# Substitutions in a nanobody against thioredoxin

The target was thioredoxin from Actinomycetes.

Target sequence: MATQTLTQQNFDEVITGNDVVLVDFWASWCGPCRSFAPTFEASSEKHTDVVHGKVDTEAEQGLAAAANIRSIPTIMAFREGVLVFAQPGALPPAALEDLVTQVKGLDMDEVRKQIAEQASAAE

Starting nanobody, numbered sequentially along the chain: EVQLVESGGGLVQAGGSLRLSCAASGSTISGHAVGWYRQAPGKQRVVVASIGFNGFTLYSNSVKGRFTISRDNAKNTVYLQMNSLKPEDTAVYYCWLAINPYKMYWGQGTQVTVSS

The two are predicted to dock like this:
């Protein structure tokens, strides 16, 4: 499955409607983003059960501002609608593979427990 | 609001060690993604290490085996233990924090200089 363009209109729907979503925040003027794009595309063709979304930060300035993106590329990973990983900077192919494996291996019952505990403690 | 303050940088000889700290205020670091990246003079920003939700870690190949990322939730602080330092590790090191649903927060950086 090829990469999917994410916009402010579809971002939340895609994130919440799919089990695993990886997001690449990028821009055409960004050299490291262009260098990373083949790695992200290859991952999307290998892991067809994972949504690989791309946010063009020039076209989606509102979404980028809401995320407070200050470095591109930035990679985010979502599992069952929950942000479970983020990293400013590109990933080498092996690290991107490891990220996919780690996200798929998360115990989401434990993740949801920790989120609930954080909400209580933040009072 | 949310603030990240790095410390622990400095000048060190090759082969030496440093421990960087990133103290967070305005939000907890528990259960969030946190990490470090660095930028050397005249170079692009590069990833160093990240901790995801539930504590899994990723390292760049250039630091794997030499650097260890950790966090102390009681102190609301992220650490980067840097061992076997090389001159190519010279850079400004920045911490970052990602909070659900998808907002990033960034530190101002701490300088690490490794002399040969």
């Amino acid at each position: 499955m090829a990469t999917q363009t994410l916009t402010q209109q579809n971002f939340d729907e895609v994130i919440t409607g799919n089990d695993v979503v990886l997001v690449d925040f990028w821009a055409s003027w960004c050299g490291p983003c262009r260098s990373f794009a083949p790695t992200f595309e290859a991952s999307s063709e290998k892991h067809t059960d994972v949504v690989h979304g791309k946010v063009d930060t020039e076209a989606e300035q509102g979404l980028a501002a809401a995320a407070n993106i200050r470095s591109i590329p930035t990679i985010m990973a979502f599992r069952e609608g929950v942000l479970v990983f983020a990293q400013p900077g590109a990933l080498p192919p092996a690290a991107l593979e490891d990220l996919v494996t780690q996200v798929k291996g998360l115990d989401m019952d434990e993740v949801r427990k920790q989120i609930a505990e954080q909400a209580s403690a933040a009072e | 609001e949310v603030q990240l303050v790095e410390s622990g940088g400095g000048l060190v000889q090759a082969g030496g060690s440093l421990r960087l700290s990133c103290a967070a205020s305005g939000s907890t670091i528990s259960g969030h993604a946190v990490g470090w990246y660095r930028q050397a003079p005249g170079k692009q920003r590069v990833v160093v290490a990240s901790i995801g939700f539930n504590g899994f870690t990723l390292y760049s190949n250039s630091v794997k085996g030499r650097f260890t990322i950790s966090r102390d939730n009681a102190k609301n602080t992220v650490y980067l233990q840097m061992n076997s330092l090389k001159p190519e590790d010279t850079a400004v090191y920045y911490c970052w924090l990602a909070i659900n649903p998808y907002k990033m927060y960034w530190g101002q950086g701490t300088q690490v200089t490794v002399s040969s």

None of these binders was made or tested, so all structures and binding effects are predictions.

## 1. P101F

The predicted change in binding for P101F, in CDR3, was a large decrease. The proline had only grazed target F78 and L83, and the variant could not be placed reliably on the target. Proline restricts the backbone, so it may have mattered mainly for loop shape.

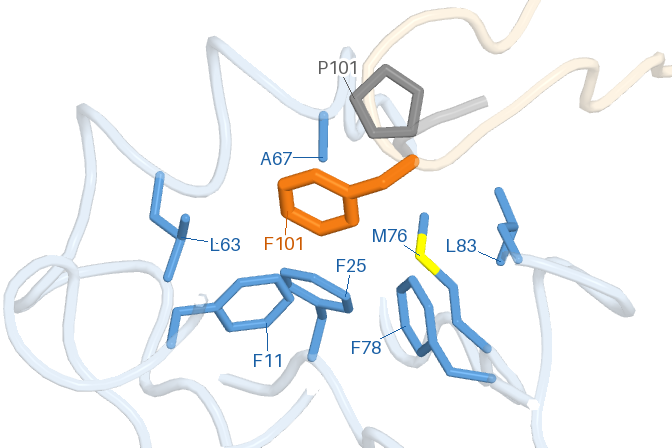
P101F near target F11, F78 and L83, with the old side chain gray, the new one orange and target residues blue. These views use one predicted model apiece and draw its polar contacts as dashes; the description keeps to bonds found in a majority of the models.

## 2. M104E

Modelled binding after M104E, also in CDR3, was far worse than the parent's. M104 had rested against target M76 while its backbone hydrogen-bonded to target A67 and N68. Glutamate gave no trustworthy binding mode, perhaps because burying a charge in place of methionine was too costly.

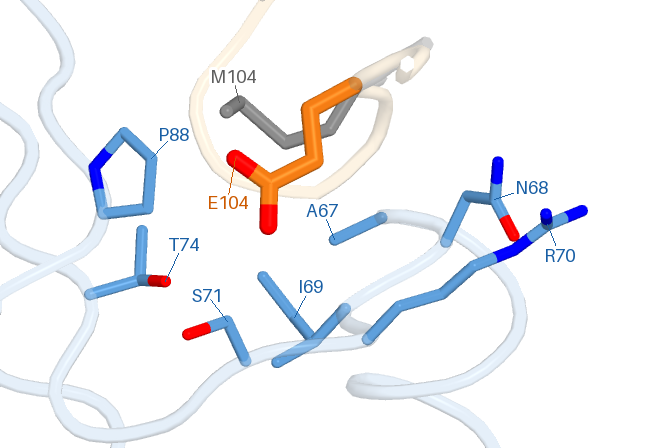
M104E laid onto the parent's pose, beside target A67, N68 and I69.

## 3. F53I

F53I, in CDR2, was predicted to make the nanobody bind better, and this variant became the parent. Isoleucine kept the backbone hydrogen bond with target V84 and the packing against V84, V111 and I115. Contact with target Q114 disappeared, as did that between binder A33 and target A86. A compact aliphatic group may have suited this hydrophobic patch, though no new contact explained the gain.

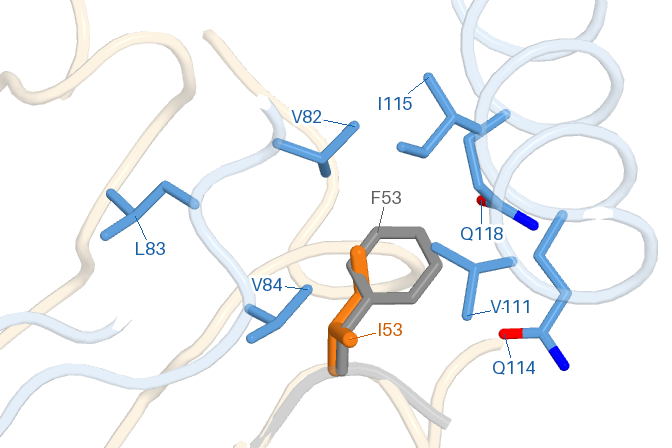
F53I with target V84, V111, Q114 and I115.

## 4. F56V

F56V, in CDR2, came out looser than the parent in the prediction. The ring had lain against target F85, L99 and Q102; valine traded L99 for L106. Binder H32 and L58 gained contacts, while binder I53 lost target I115. The smaller side chain probably covered the surface less well.

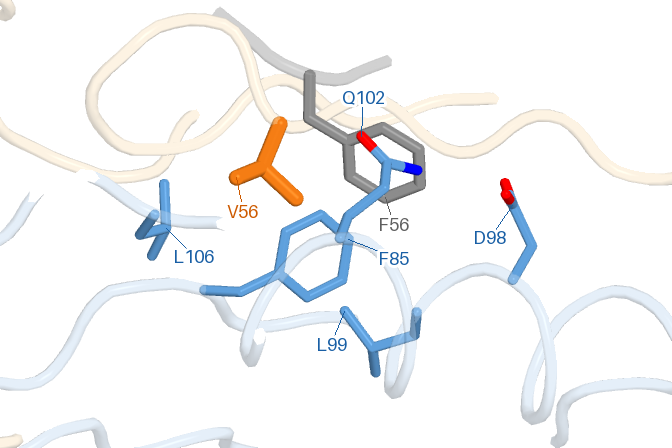
F56V with target F85, L99, Q102 and L106.

## 5. A33V

Relative to the parent, A33V in CDR1 greatly weakened the computed association. Alanine had sat against target F85, and no dependable complex emerged with valine. There may have been room for little more than a methyl group.

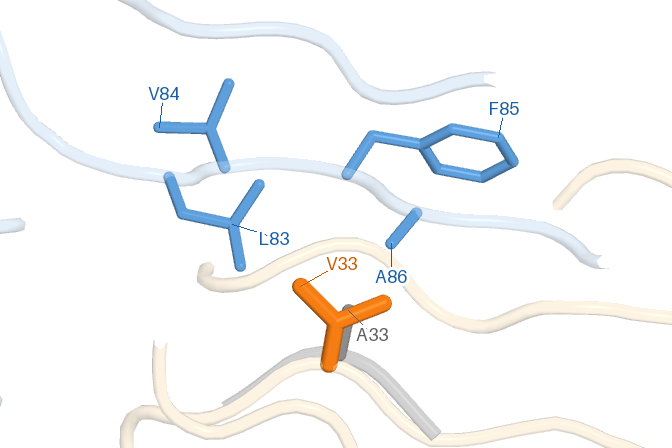
A33V beside target V84, F85 and A86.

## 6. N100Q

The CDR3 variant N100Q was predicted to enhance affinity and was carried forward with F53I. Both amides packed against target L83 and hydrogen-bonded to its backbone, so their contacts did not explain the improvement. Glutamine's extra methylene might have allowed a more relaxed geometry.

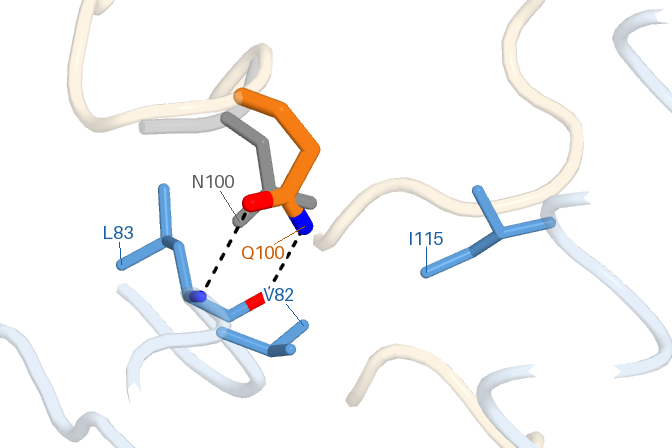
N100Q with target V82, L83 and I115.

## 7. G31D

For G31D, in CDR1, the computed change in binding was negligible, and the parent stayed. Glycine had brushed target Q118, whereas aspartate leaned on target Q114. This contact with a polar helix residue apparently added little.

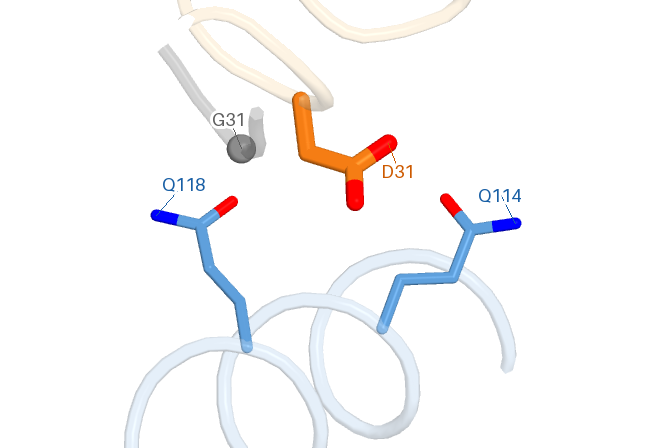
G31D near target Q114 and Q118.

## 8. S50Y

Predicted binding after S50Y, in CDR2, fell far below the parent's. Tyrosine still touched target F85 but exchanged serine's hydrogen bond to target Q87 for one to the backbone of target V84. Binder I53 lost both its hydrogen bond and its packing with V84, and binder A33 lost target F85. The bulky ring seems to have pushed its neighbours off the target strand.

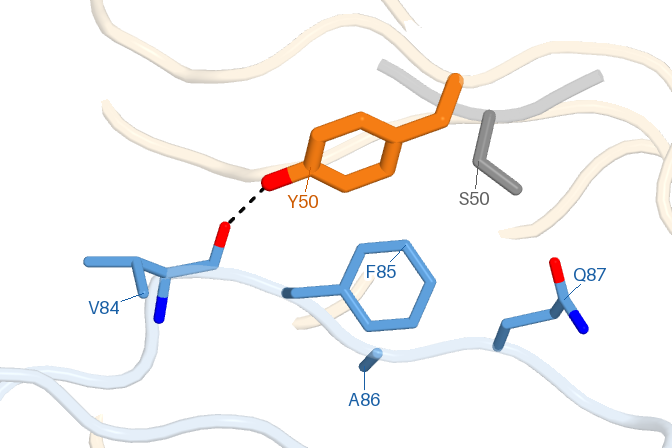
S50Y alongside target V84, F85 and Q87.

## 9. I99D

I99D, in CDR3, made the nanobody bind better in the model and joined F53I and N100Q in the parent. Either residue made only glancing contact with target L83, leaving the gain unexplained. If the position faced solvent, a charged group may have been more comfortable there than a hydrophobic one.

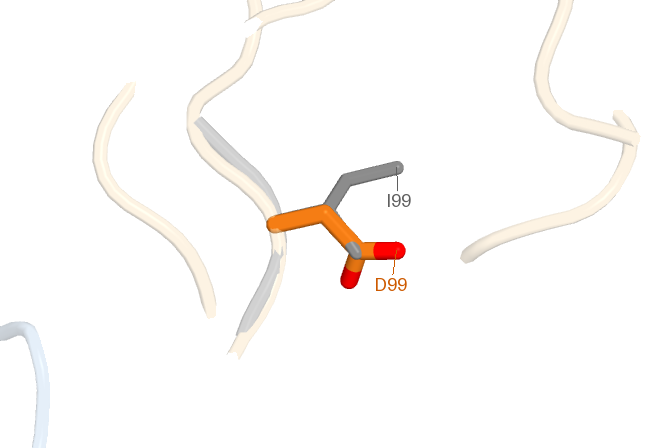
I99D, with no target residue close enough to be drawn.

## 10. L58V

L58V, in CDR2, was predicted to be about indistinguishable from the parent and was not kept. Valine retained target F85 but no longer reached target D98, and binder Y37 lost target P88. Neither lost contact appeared essential here.

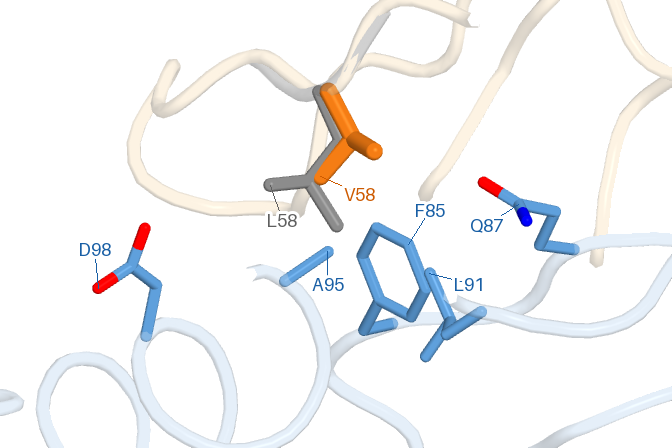
L58V with target F85, L91 and D98.

## 11. F56I

Compared with the parent, F56I weakened the modelled association. Isoleucine kept target F85 and Q102 and added V103 and L106 but, like valine, missed L99. Binder A33, S50 and L58 gained contacts, while binder Y37 and N54 lost some. A branched aliphatic group apparently could not replace the flat ring.

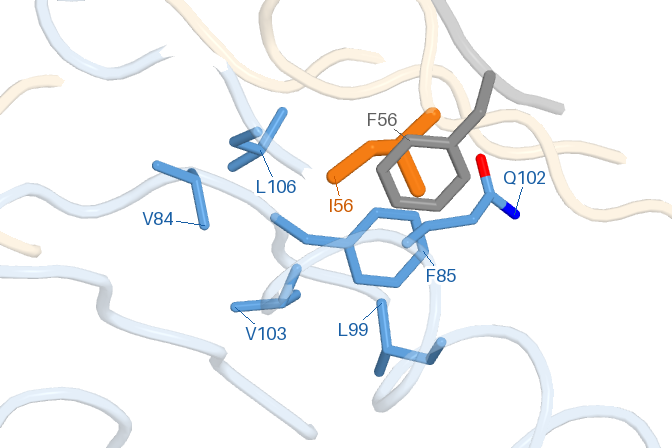
F56I among target F85, L99, Q102, V103 and L106.

## 12. F56N

Variant F56N was computed to lower affinity sharply. Asparagine held only target Q102, giving up both F85 and L99, and contacts also shifted at binder V47 and Y102. It fared worse than valine or isoleucine had, suggesting that hydrophobic coverage mattered here as well as shape.

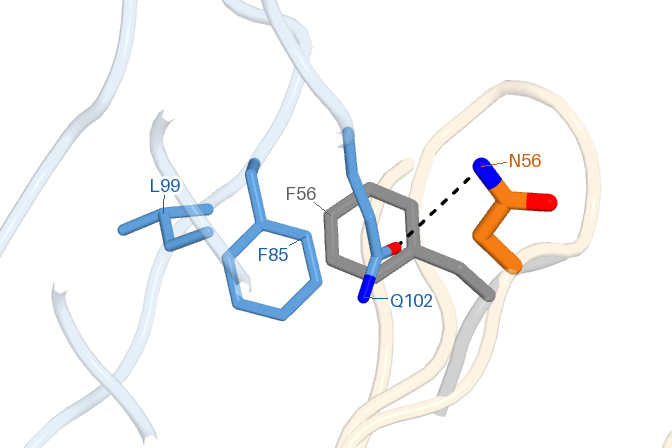
F56N facing target F85, L99 and Q102.

## 13. A98W

The expected effect of A98W, in CDR3, was a steep drop in binding. Alanine had scarcely reached target L83 and A86; tryptophan packed along L83 through A86 and hydrogen-bonded to the A86 backbone. However, binder R45 lost its hydrogen bond to target R70, and binder H32 replaced S30 in bonding to target Q118. Accommodating the indole probably shifted the nanobody.

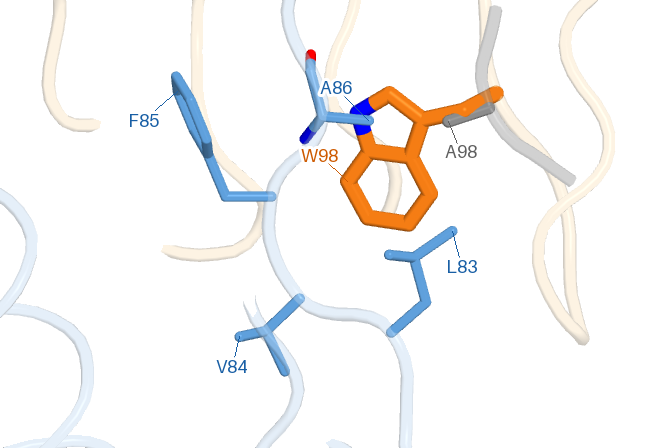
A98W against target L83, V84, F85 and A86.

## 14. W96I

With W96I, in CDR3, computed binding was much poorer than the parent's. Tryptophan had spanned target A86, Q87 and P88, whereas isoleucine reached only P88. Binder S30 and R45 also lost their hydrogen bonds to the target, so the broad ring may have helped seat the whole interface.

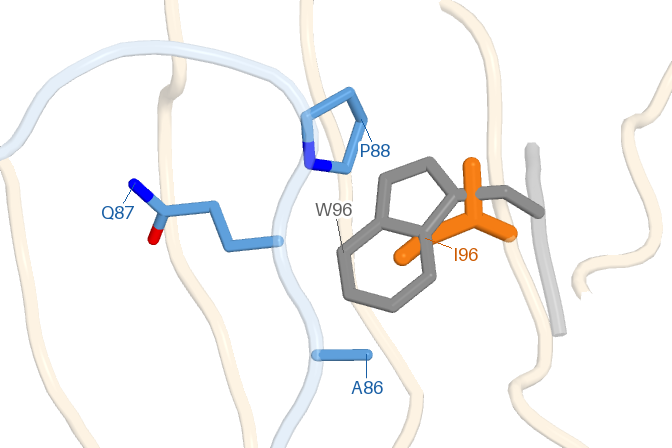
W96I beside target A86, Q87 and P88.

## 15. A98I

A98I was predicted to make the nanobody bind far worse. Isoleucine turned alanine's faint contacts into packing against target M76, L83 and A86. Binder M104 lost target A86, binder Y102 traded target I15 for A66, and binder Q100 gained target I115. The added bulk likely displaced neighbouring CDR3 residues.

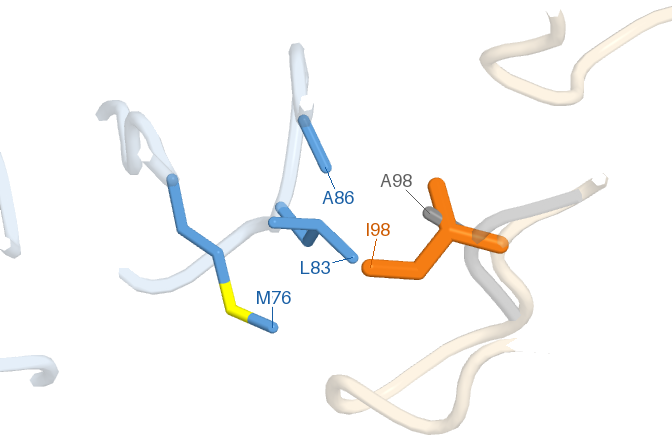
A98I with target M76, L83 and A86.

## 16. A98L

A98L was modelled as much looser than the parent. Leucine pressed against target L83, F85 and A86, but binder S30 lost its hydrogen bond to target Q118, and binder A33 lost target F85. As with tryptophan and isoleucine, binder Y102 exchanged target I15 for A66, which points to size as the shared problem.

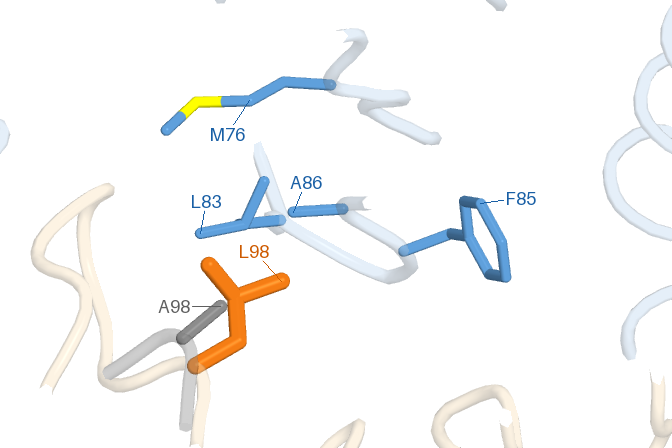
A98L with target M76, L83, F85 and A86.

## 17. G52F

G52F, in CDR2, left the predicted association essentially unaltered, so the parent was retained. Glycine had skimmed target V84 and F85. The new ring packed against target F85, L99 and Q102, while binder F56 lost F85 and L99. One phenylalanine seems to have taken over the other's job.

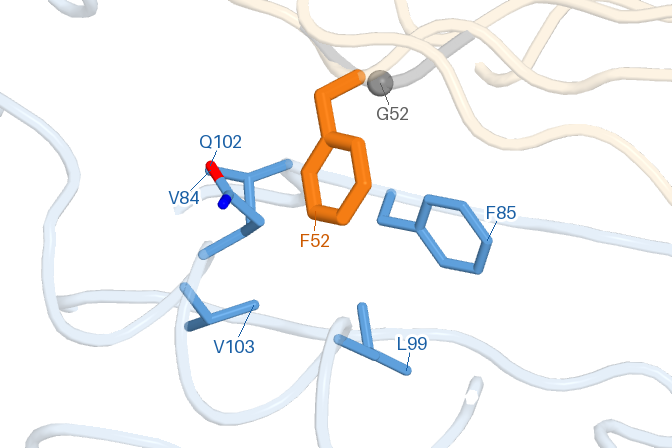
G52F near target F85, L99 and Q102.

## 18. Y102S

The CDR3 variant Y102S was predicted to lower affinity. In the parent, tyrosine had nestled among target F11, I15, L63, A67, M76 and F78 and hydrogen-bonded to target D12. Serine retained only F78, presumably leaving this hydrophobic pocket mostly empty.

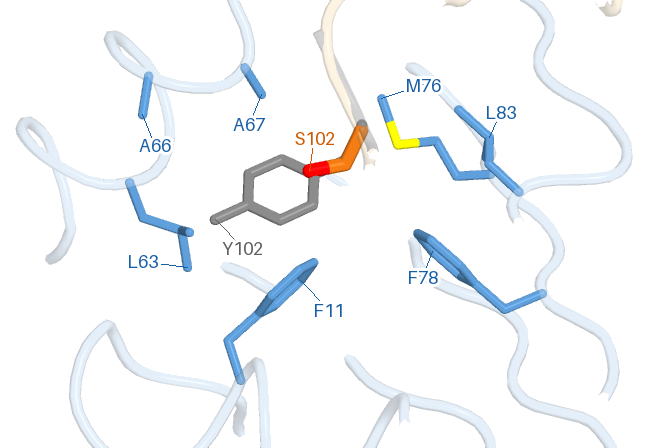
Y102S among target F11, L63, A67, M76 and F78.

## The resulting design and what the target favors

The best design carried F53I, N100Q and I99D. It was predicted to bind far better than the starting nanobody, with a confidently modelled interface.

Final sequence: EVQLVESGGGLVQAGGSLRLSCAASGSTISGHAVGWYRQAPGKQRVVVASIGINGFTLYSNSVKGRFTISRDNAKNTVYLQMNSLKPEDTAVYYCWLADQPYKMYWGQGTQVTVSS

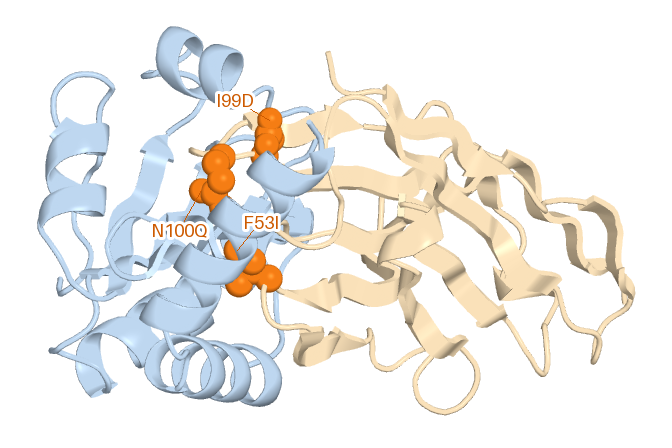
The whole final complex, with the target pale blue, the binder pale orange and side chains that differ from the start as orange spheres.

The predictions favored large binder side chains at the main packing sites: W96 across target A86 to P88, F56 over target F85 and L99, and Y102 in the pocket around target F11 and F78. They also favored nonpolar M104, with its backbone bonded to target A67 and N68.

Along the target's L83 to Q87 strand, the preferred binder residues were isoleucine at 53, glutamine at 100 and serine at 50, each making a hydrogen bond. Aspartate at 99 and proline at 101 were favored despite minimal contact, while binder positions 31, 52 and 58 tolerated the substitution tried at each.

The predictions argued against enlarging binder A33, S50 or A98, putting glutamate at 104, or removing the rings at 56, 96 and 102. Extra contacts brought no predicted benefit when a bulkier side chain disturbed those its neighbours already made.